Interviewer: How does a small helical binder grip a surface that mixes charged side chains with aromatic and aliphatic ones? That is the problem posed by this FAD-containing blue-light sensor domain protein from Stenotrophomonas maltophilia.

The target sequence is: MLHAFAYSSHMSAGLSDETLRQIVSGSAAFNRRVDVTGALLVDGQRFFQYIEGPPDGLEAVRRRIQDSRSHAAVTPVLDMAIGARAVPYWAMTRIETGQIVVSGLVNARWDEFGHSVPGMDQLVGLLRPHFPRIGTVEPPRAPA

The starting minibinder, our first baseline, is: MEVYFEILEDLNFMARRLMDPDTLKKYAGVGPEEYADWVEAMMKSFLENTLGGDDLSDEEQARILRQIAEYRAEVLEAMEKAAAQ

A model of the two together, with the target as the first chain:
């Protein structure tokens, strides 16, 4: 059984690039141990993070997130069971992005609407350019 | 822990997931060579975008690229076996 969690938060003031690197590296190492995959979007002021995995592993990661001094005002947007991983290959991939992108994710609709979660579709769309395309078959319903 | 070893751990994690039987089954419609090329591209993209990668020596980078090539070969073999089933 798989679960997904996503949130935004405010980065602590004065985080150096080296400290941020160490935080991301430590998160990746922890996530590997508990079978959690995910992505971290960073806009210079905020984190937006998506994580997925087995429920007990995900709970351990969520507790680590809540205890971290690298950020504050952790505001969940997604907390649900899922059928398949969206980003199954990365323990934690970091993506530098702009404030408009993160604001768009924060303001997205994260409850079910029809057959999808629009915020999730928006997030997956933002992540796709960071993964090479596979196969000769284009998804028949791939939005731009 | 050095960036070099962290990258190797991440690549190992990726390889285990990309050779997982359910994942190989999911991509059964993709030819084994195409899937293996895709896995290699994923790992190279990771290397290019990873924090601290600029601190790698030329020797360390060459060793990582060789490890990626070895993972491609392993993935190709795993997918060929899965396709023969």
């Amino acid at each position: 059984m798989l679960h997904a969690f996503a949130y935004s938060s405010h980065m602590s003031a004065g985080l150096s690039d080296e400290t941020l690197r160490q935080i991301v590296s430590g998160s990746a190492a922890f996530n590997r141990r508990v079978d959690v995959t995910g992505a971290l979007l960073v806009d210079g002021q905020r984190f937006f993070q998506y994580i997925e995995g087995p429920p007990d592993g995900l709970e351990a990661v969520r507790r680590r997130i809540q205890d971290s001094r690298s950020h504050a005002a952790v505001t969940p947007v997604l907390d649900m069971a899922i059928g398949a991983r969206a980003v199954p290959y990365w323990a934690m991939t970091r993506i530098e992005t702009g404030q408009i992108v993160v604001s768009g994710l924060v303001n997205a609709r994260w409850d079910e609407f029809g057959h999808s979660v629009p915020g999730m579709d928006q997030l997956v769309g933002l992540l796709r350019p960071h993964f090479p395309r596979i196969g000769t078959v284009e998804p028949p319903r791939a939005p731009a | 822990m050095e960036v070099y070893f962290e990258i190797l751990e991440d690549l190992n994690f990726m390889a285990r997931r990309l050779m997982d039987p359910d994942t190989l089954k999911k991509y059964a419609g993709v030819g084994p060579e195409e899937y293996a090329d895709w896995v290699e591209a994923m790992m190279k993209s990771f290397l290019e975008n990873t924090l601290g990668g600029d601190d790698l020596s030329d020797e360390e980078q060459a060793r990582i690229l060789r490890q990626i090539a070895e993972y491609r070969a392993e993935v190709l073999e795993a997918m060929e076996k899965a396709a023969a089933q």

Designer: Every structure and outcome here reflects a model's prediction of the interface, with nothing measured in a lab.

Interviewer: Does changing the binder's Met14 to Gln strengthen its hold?

Designer: No, predicted binding weakens. Met14, in helix 1, only grazes target Tyr89, yet with Gln the model finds no reliable docking. A polar amide may suit this aromatic neighborhood poorly.

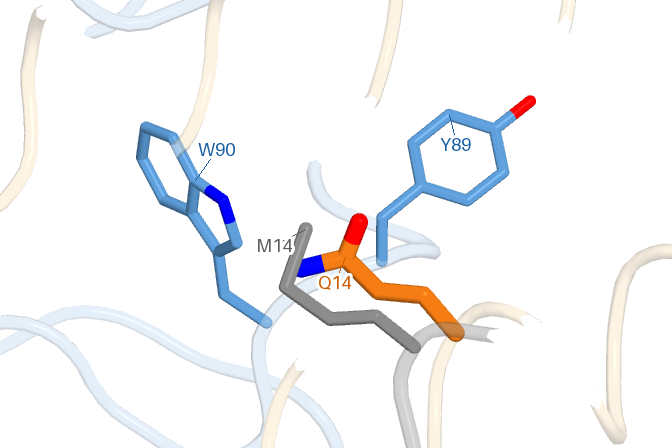
Met14 to Gln near target Tyr89 and Trp90, with the old side chain gray, the new one orange and target residues blue. These views use one predicted model apiece and draw its polar contacts as dashes; the text counts only contacts that most of the models share.

Interviewer: Do Val30 to Ala and Met42 to Leu improve complementarity?

Designer: No, predicted binding is essentially unchanged, so neither stays. The shorter loop residue Ala30 hardly reaches target Ile134. In helix 3, Leu42 retains target Tyr89 and Phe131 but loses Pro132. These modest hydrophobic changes seem tolerated together.

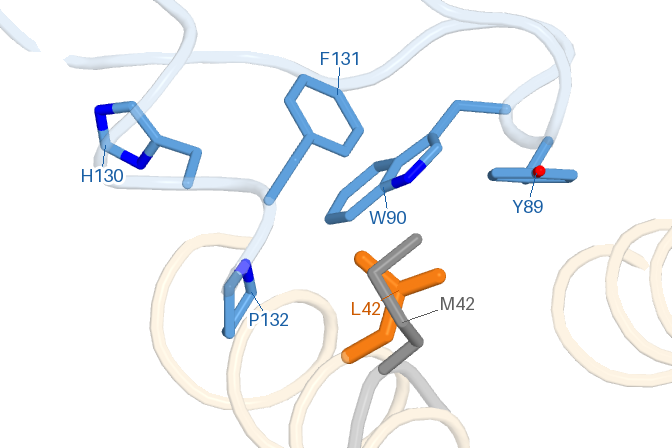
Met42 to Leu, with target Tyr89, Phe131 and Pro132.

Interviewer: I need a design at least as good as the baseline. Does Met42 to Trp qualify?

Designer: No, it is predicted to fall short. Flexible Met fits against target Tyr89, Phe131 and Pro132, whereas Trp leaves the binder's placement uncertain. Its rigid rings are probably too bulky.

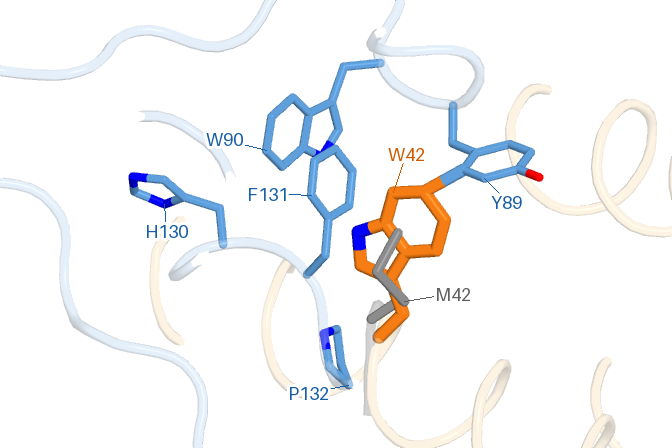
Met42 to Trp, with target Tyr89, Phe131 and Pro132.

Interviewer: Do Tyr4 to Leu and Trp38 to Phe push affinity up or down?

Designer: Sharply up in the prediction, making this the baseline. Position 4, in helix 1, has no lasting target contact either way. In helix 3, Phe38 gives up Trp's contact with target Tyr89 and its hydrogen bond to the Pro132 backbone, lying along Pro132, Arg133 and Ile134. Binder Glu6 replaces Glu9 in a salt bridge with target Arg32. The smaller ring may let the binder settle better, though neither substitution can be credited separately.

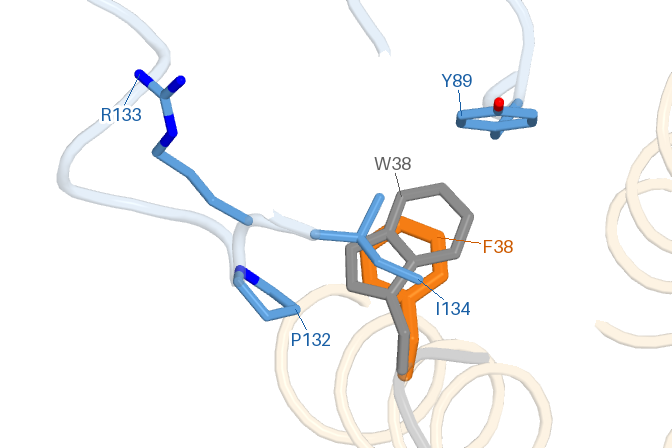
Trp38 to Phe, with target Tyr89, Pro132, Arg133 and Ile134.

Interviewer: Do Ser45 to Leu and Asp54 to Ser tighten the grip?

Designer: No, the modelled grip loosens. Position 45, in helix 3, shifts from target Phe131 to His130, and loop position 54 loses its salt bridge with target Arg21. Either extra bulk or lost charge could be responsible.

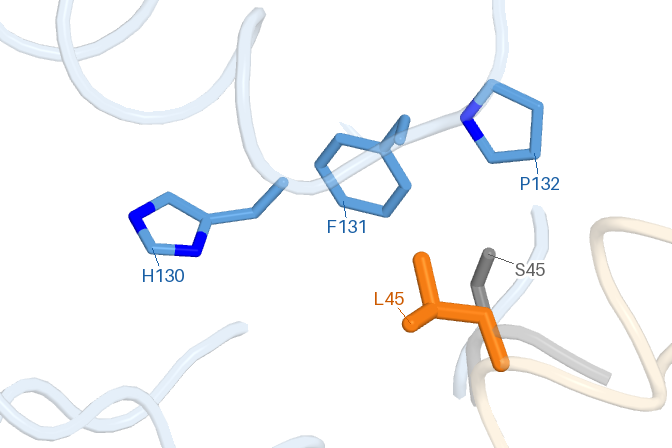
Ser45 to Leu, with target His130, Phe131 and Pro132.

Interviewer: Is the fit better with Glu6 to Asp and Arg17 to Asn?

Designer: No, computed binding is far worse. Both shorten helix 1 side chains. Asp6 hydrogen-bonds to target Ser25 instead of pairing with Arg32. Arg17 forms a salt bridge with target Asp35 and lies against Thr37, Arg85, Pro88 and Tyr89, while Asn keeps only the hydrogen bond to the Pro88 backbone. Reach and charge both seem to matter.

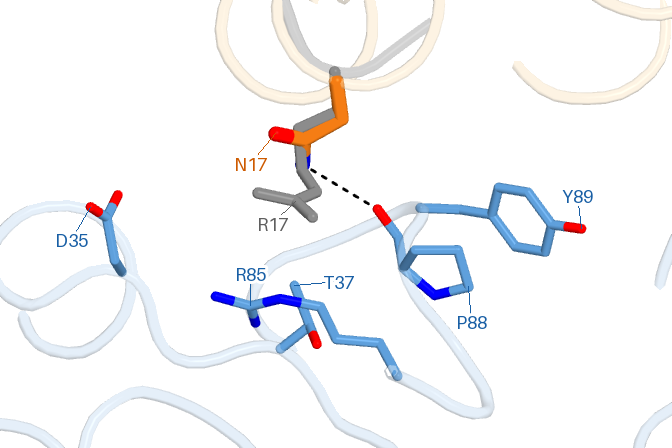
Arg17 to Asn, with target Asp35, Thr37, Arg85, Pro88 and Tyr89.

Interviewer: Does a design with Arg17 to Gln and Ser45 to Val at least match the baseline?

Designer: No, the model puts it below. Gln17 touches target Tyr89 and hydrogen-bonds to its backbone, but offers Asp35 no charge. Val45 moves from target Phe131 to Trp90 and Pro132. The new contacts apparently cannot make up for those lost.

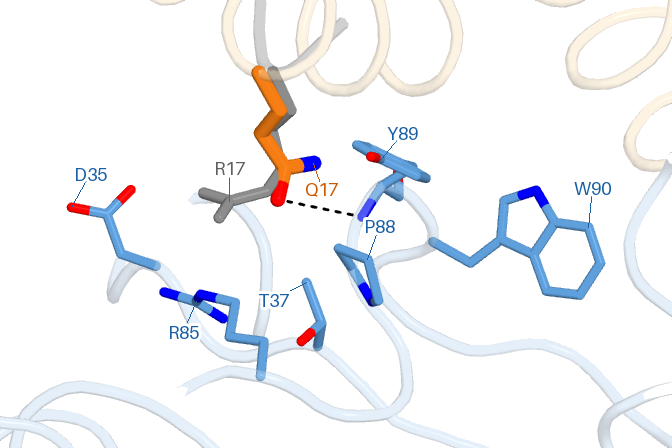
Arg17 to Gln, with target Asp35, Tyr89 and Trp90.

Interviewer: Which way do Arg17 to Phe and Lys26 to Met move affinity?

Designer: Steeply down, by prediction. Phe17 still rests on target Thr37, Arg85 and Pro88, but cannot form Arg's salt bridge or side-chain hydrogen bond. Binder Arg16 picks up target Asp35 without rescuing the design. In helix 2, Met26 loses Lys's faint contact with the target's Val137 to Pro140 stretch. Bulk alone seems a poor replacement for Arg17.

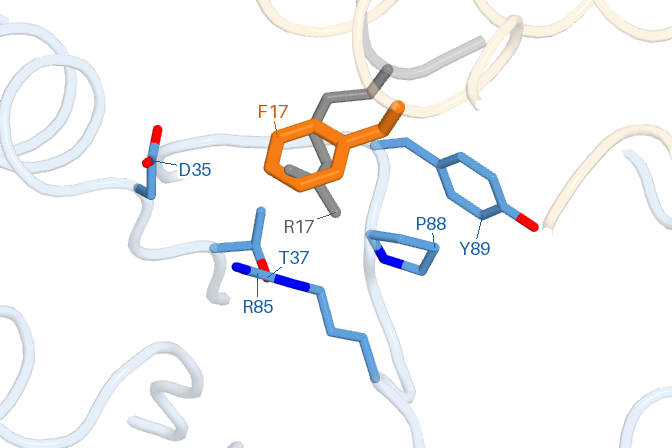
Arg17 to Phe, with target Asp35, Thr37, Arg85 and Pro88.

Interviewer: Does Phe46 to His strengthen the hold?

Designer: No, it is expected to weaken. Both rings sit against target Trp90 and Thr93 from helix 3. Elsewhere, binder Tyr27, Phe38 and Ser45 lose contact with target Tyr89, Arg133 and Phe131, respectively, so the more polar ring may subtly shift the interface.

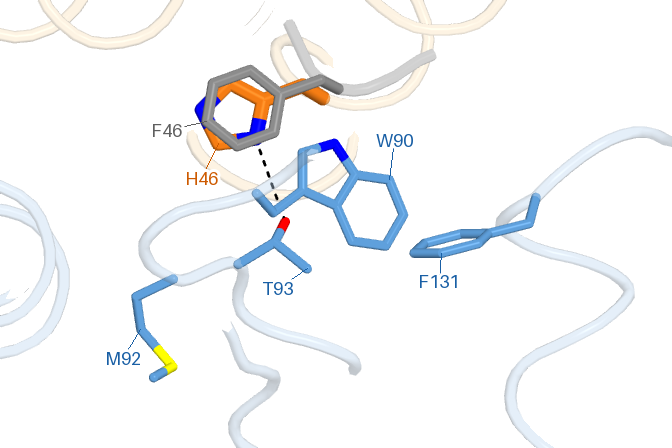
Phe46 to His, with target Trp90 and Thr93.

Interviewer: Does Asp10 to Glu improve complementarity?

Designer: No, predicted binding worsens. This helix 1 acid keeps its salt bridge with target Arg32 and now also reaches Ala91, hydrogen-bonding to its backbone. However, binder Ser45 and Phe46 lose target Phe131 and Thr93. The extra length may nudge helix 3 out of position.

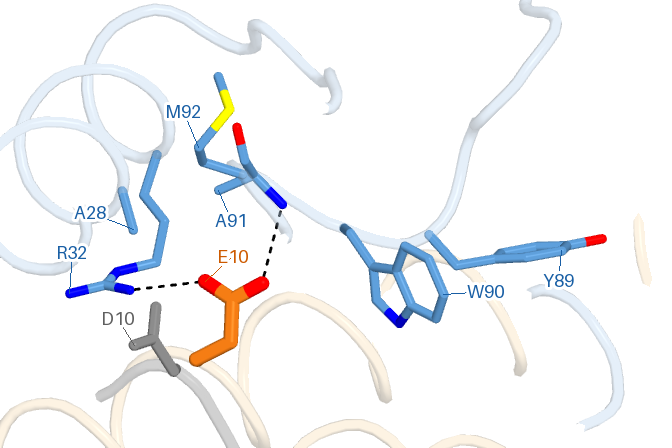
Asp10 to Glu, with target Arg32 and Ala91.

Interviewer: Do Phe13 to His and Phe46 to Gln meet the baseline's standard?

Designer: No, they are predicted to miss it widely. In helix 1, His13 keeps target Arg32 and Ala91 but loses Thr37 and Trp90. Gln46 exchanges packing on target Trp90 and Thr93 for hydrogen bonds to Thr93 and the Met92 backbone. Polar contacts seem poor compensation for uncovering Trp90.

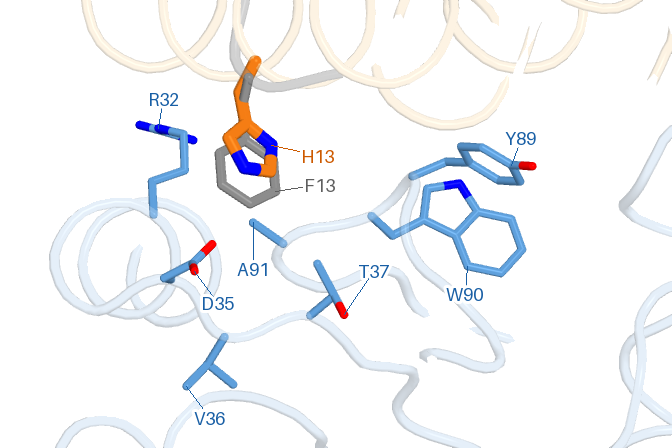
Phe13 to His, with target Arg32, Thr37, Trp90 and Ala91.

Interviewer: Would you expect Leu18 to Ala and Tyr27 to Gly to raise or lower affinity?

Designer: Lower it, according to the model. Ala18, in helix 1, still touches target Tyr89, but Gly27 loses the hydrogen bond to Tyr89 and the packing on Ile134. Binder Arg17 also separates from target Asp35. Glycine may additionally destabilize helix 2.

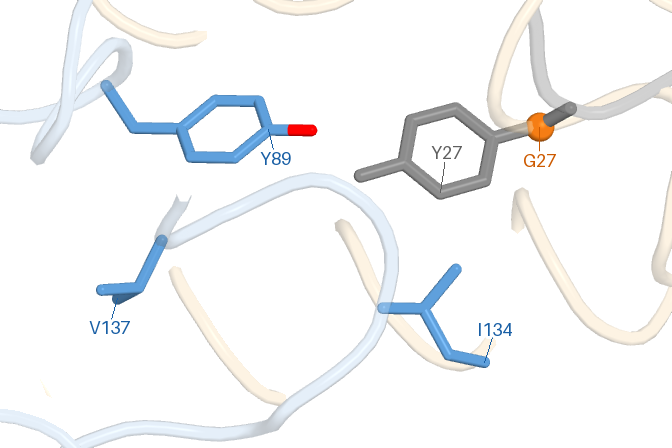
Tyr27 to Gly, with target Tyr89, Ile134 and Val137.

Interviewer: Do Val3 to Glu and Phe46 to His together strengthen binding?

Designer: Yes, predicted binding strengthens, and both enter the baseline. His46 again retains target Trp90 and Thr93. Since it fares worse alone on the same baseline, Glu3 appears to make the difference. Yet this helix 1 position has no persistent target contact before or after, so the contacts leave the gain unexplained.

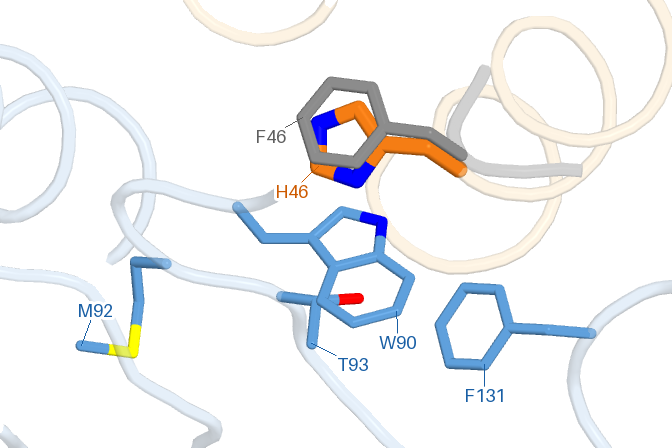
Phe46 to His, with target Trp90, Met92, Thr93 and Phe131.

Interviewer: Does Arg17 to Asn, by itself, improve the fit?

Designer: No, modelled binding deteriorates greatly. Asn only brushes target Asp35, Thr37, Pro88 and Tyr89, losing the salt bridge and backbone hydrogen bond. This isolates position 17 and suggests that Arg's length and charge outweigh any repulsion from nearby target Arg85.

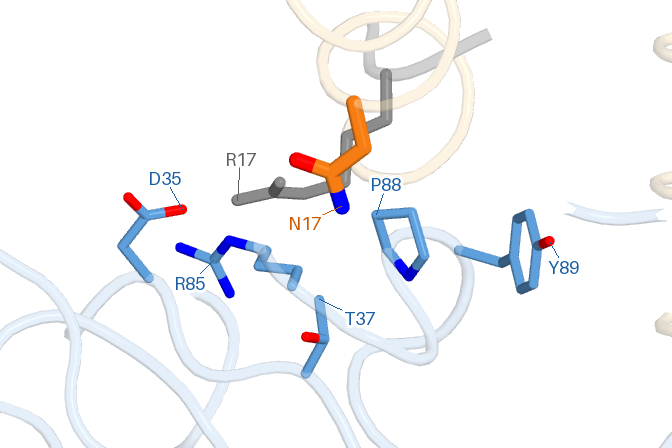
Arg17 to Asn, with target Asp35, Thr37, Pro88 and Tyr89.

Interviewer: Do Glu6 to Ser and Glu34 to Gln clear the bar set by the baseline?

Designer: No, the prediction falls far short. Ser6 trades the salt bridge with target Arg32 for a hydrogen bond to Ser25, although binder Glu9 takes up Arg32. In helix 3, Gln34 packs closer to target Ile134 while binder Tyr35 loses it. Either removed charge could contribute.

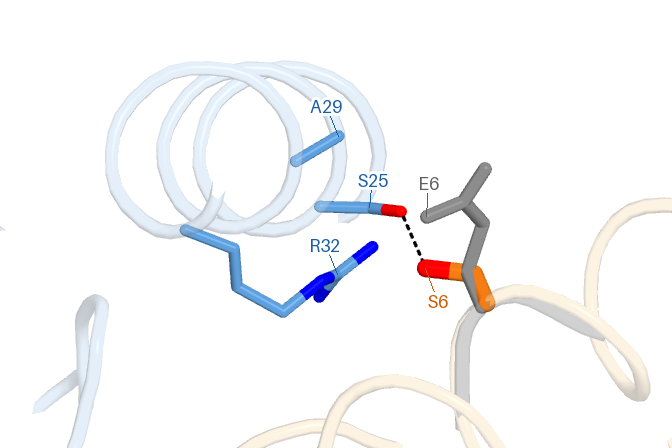
Glu6 to Ser, with target Ser25, Ala29 and Arg32.

Interviewer: Does affinity go up or down with Glu6 to Asp and Ser45 to Gly?

Designer: Down, as computed. Asp6 keeps the charge but scarcely reaches target Arg32, suggesting that length matters too. Gly45 loses Ser's hydrogen bond to the target's His130 backbone and may loosen helix 3.

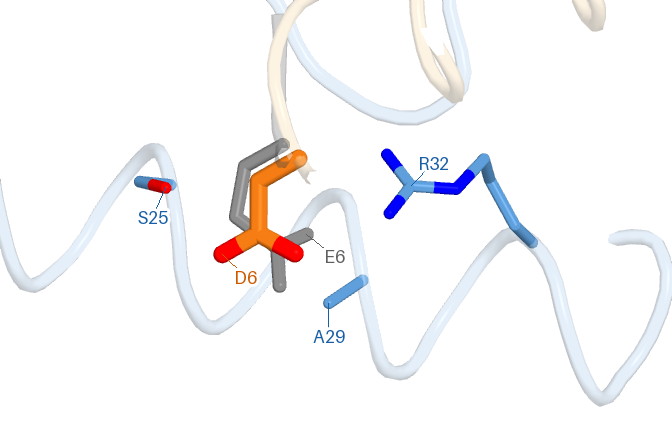
Glu6 to Asp, with target Ser25, Ala29 and Arg32.

Interviewer: Does Asp20 to Arg strengthen the hold?

Designer: Yes, the predicted hold is stronger, and this becomes the baseline. Neither loop residue keeps contact with the target. Elsewhere, binder Glu34 now leans on target Ile134, and binder Thr50 meets target Arg94 and hydrogen-bonds to its backbone. The effect is presumably indirect.

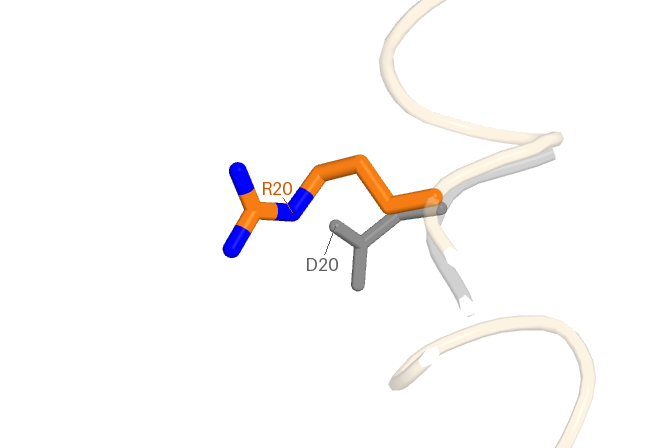
Asp20 to Arg, with no target residue close enough to draw.

Interviewer: Which design is best overall?

Designer: That one, with a confidently modelled interface and far better predicted binding than the start. It carries Val3 to Glu, Tyr4 to Leu, Asp20 to Arg, Trp38 to Phe and Phe46 to His.

Its sequence is: MEELFEILEDLNFMARRLMRPDTLKKYAGVGPEEYADFVEAMMKSHLENTLGGDDLSDEEQARILRQIAEYRAEVLEAMEKAAAQ

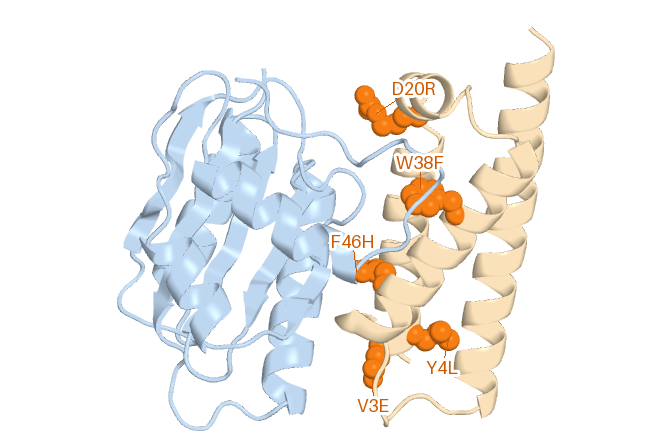
The final complex, with the target pale blue, the binder pale orange and side chains that differ from the start as orange spheres.

Interviewer: What does this target want from a binder?

Designer: The predictions favor Arg17 reaching target Asp35 and the Pro88 backbone, with Glu6 and Asp10 paired to target Arg32. They favor hydrophobic cover for target Tyr89 and Trp90 from Phe13, Met14, Leu18 and Met42, plus a ring at 46. The target's Pro132 to Ile134 loop is well served by Phe38, Tyr27 and their neighbors, with small Ser at 45. The best design also has Glu3, Leu4 and Arg20 away from the interface, for reasons the contacts don't reveal.

The predictions argue against replacing Arg17, lengthening Asp10, putting Gln at 14 or crowding 42 with Trp. Less certainly, since these come in pairs, they discourage shortening Glu6, stripping Tyr27 or making both 13 and 46 polar.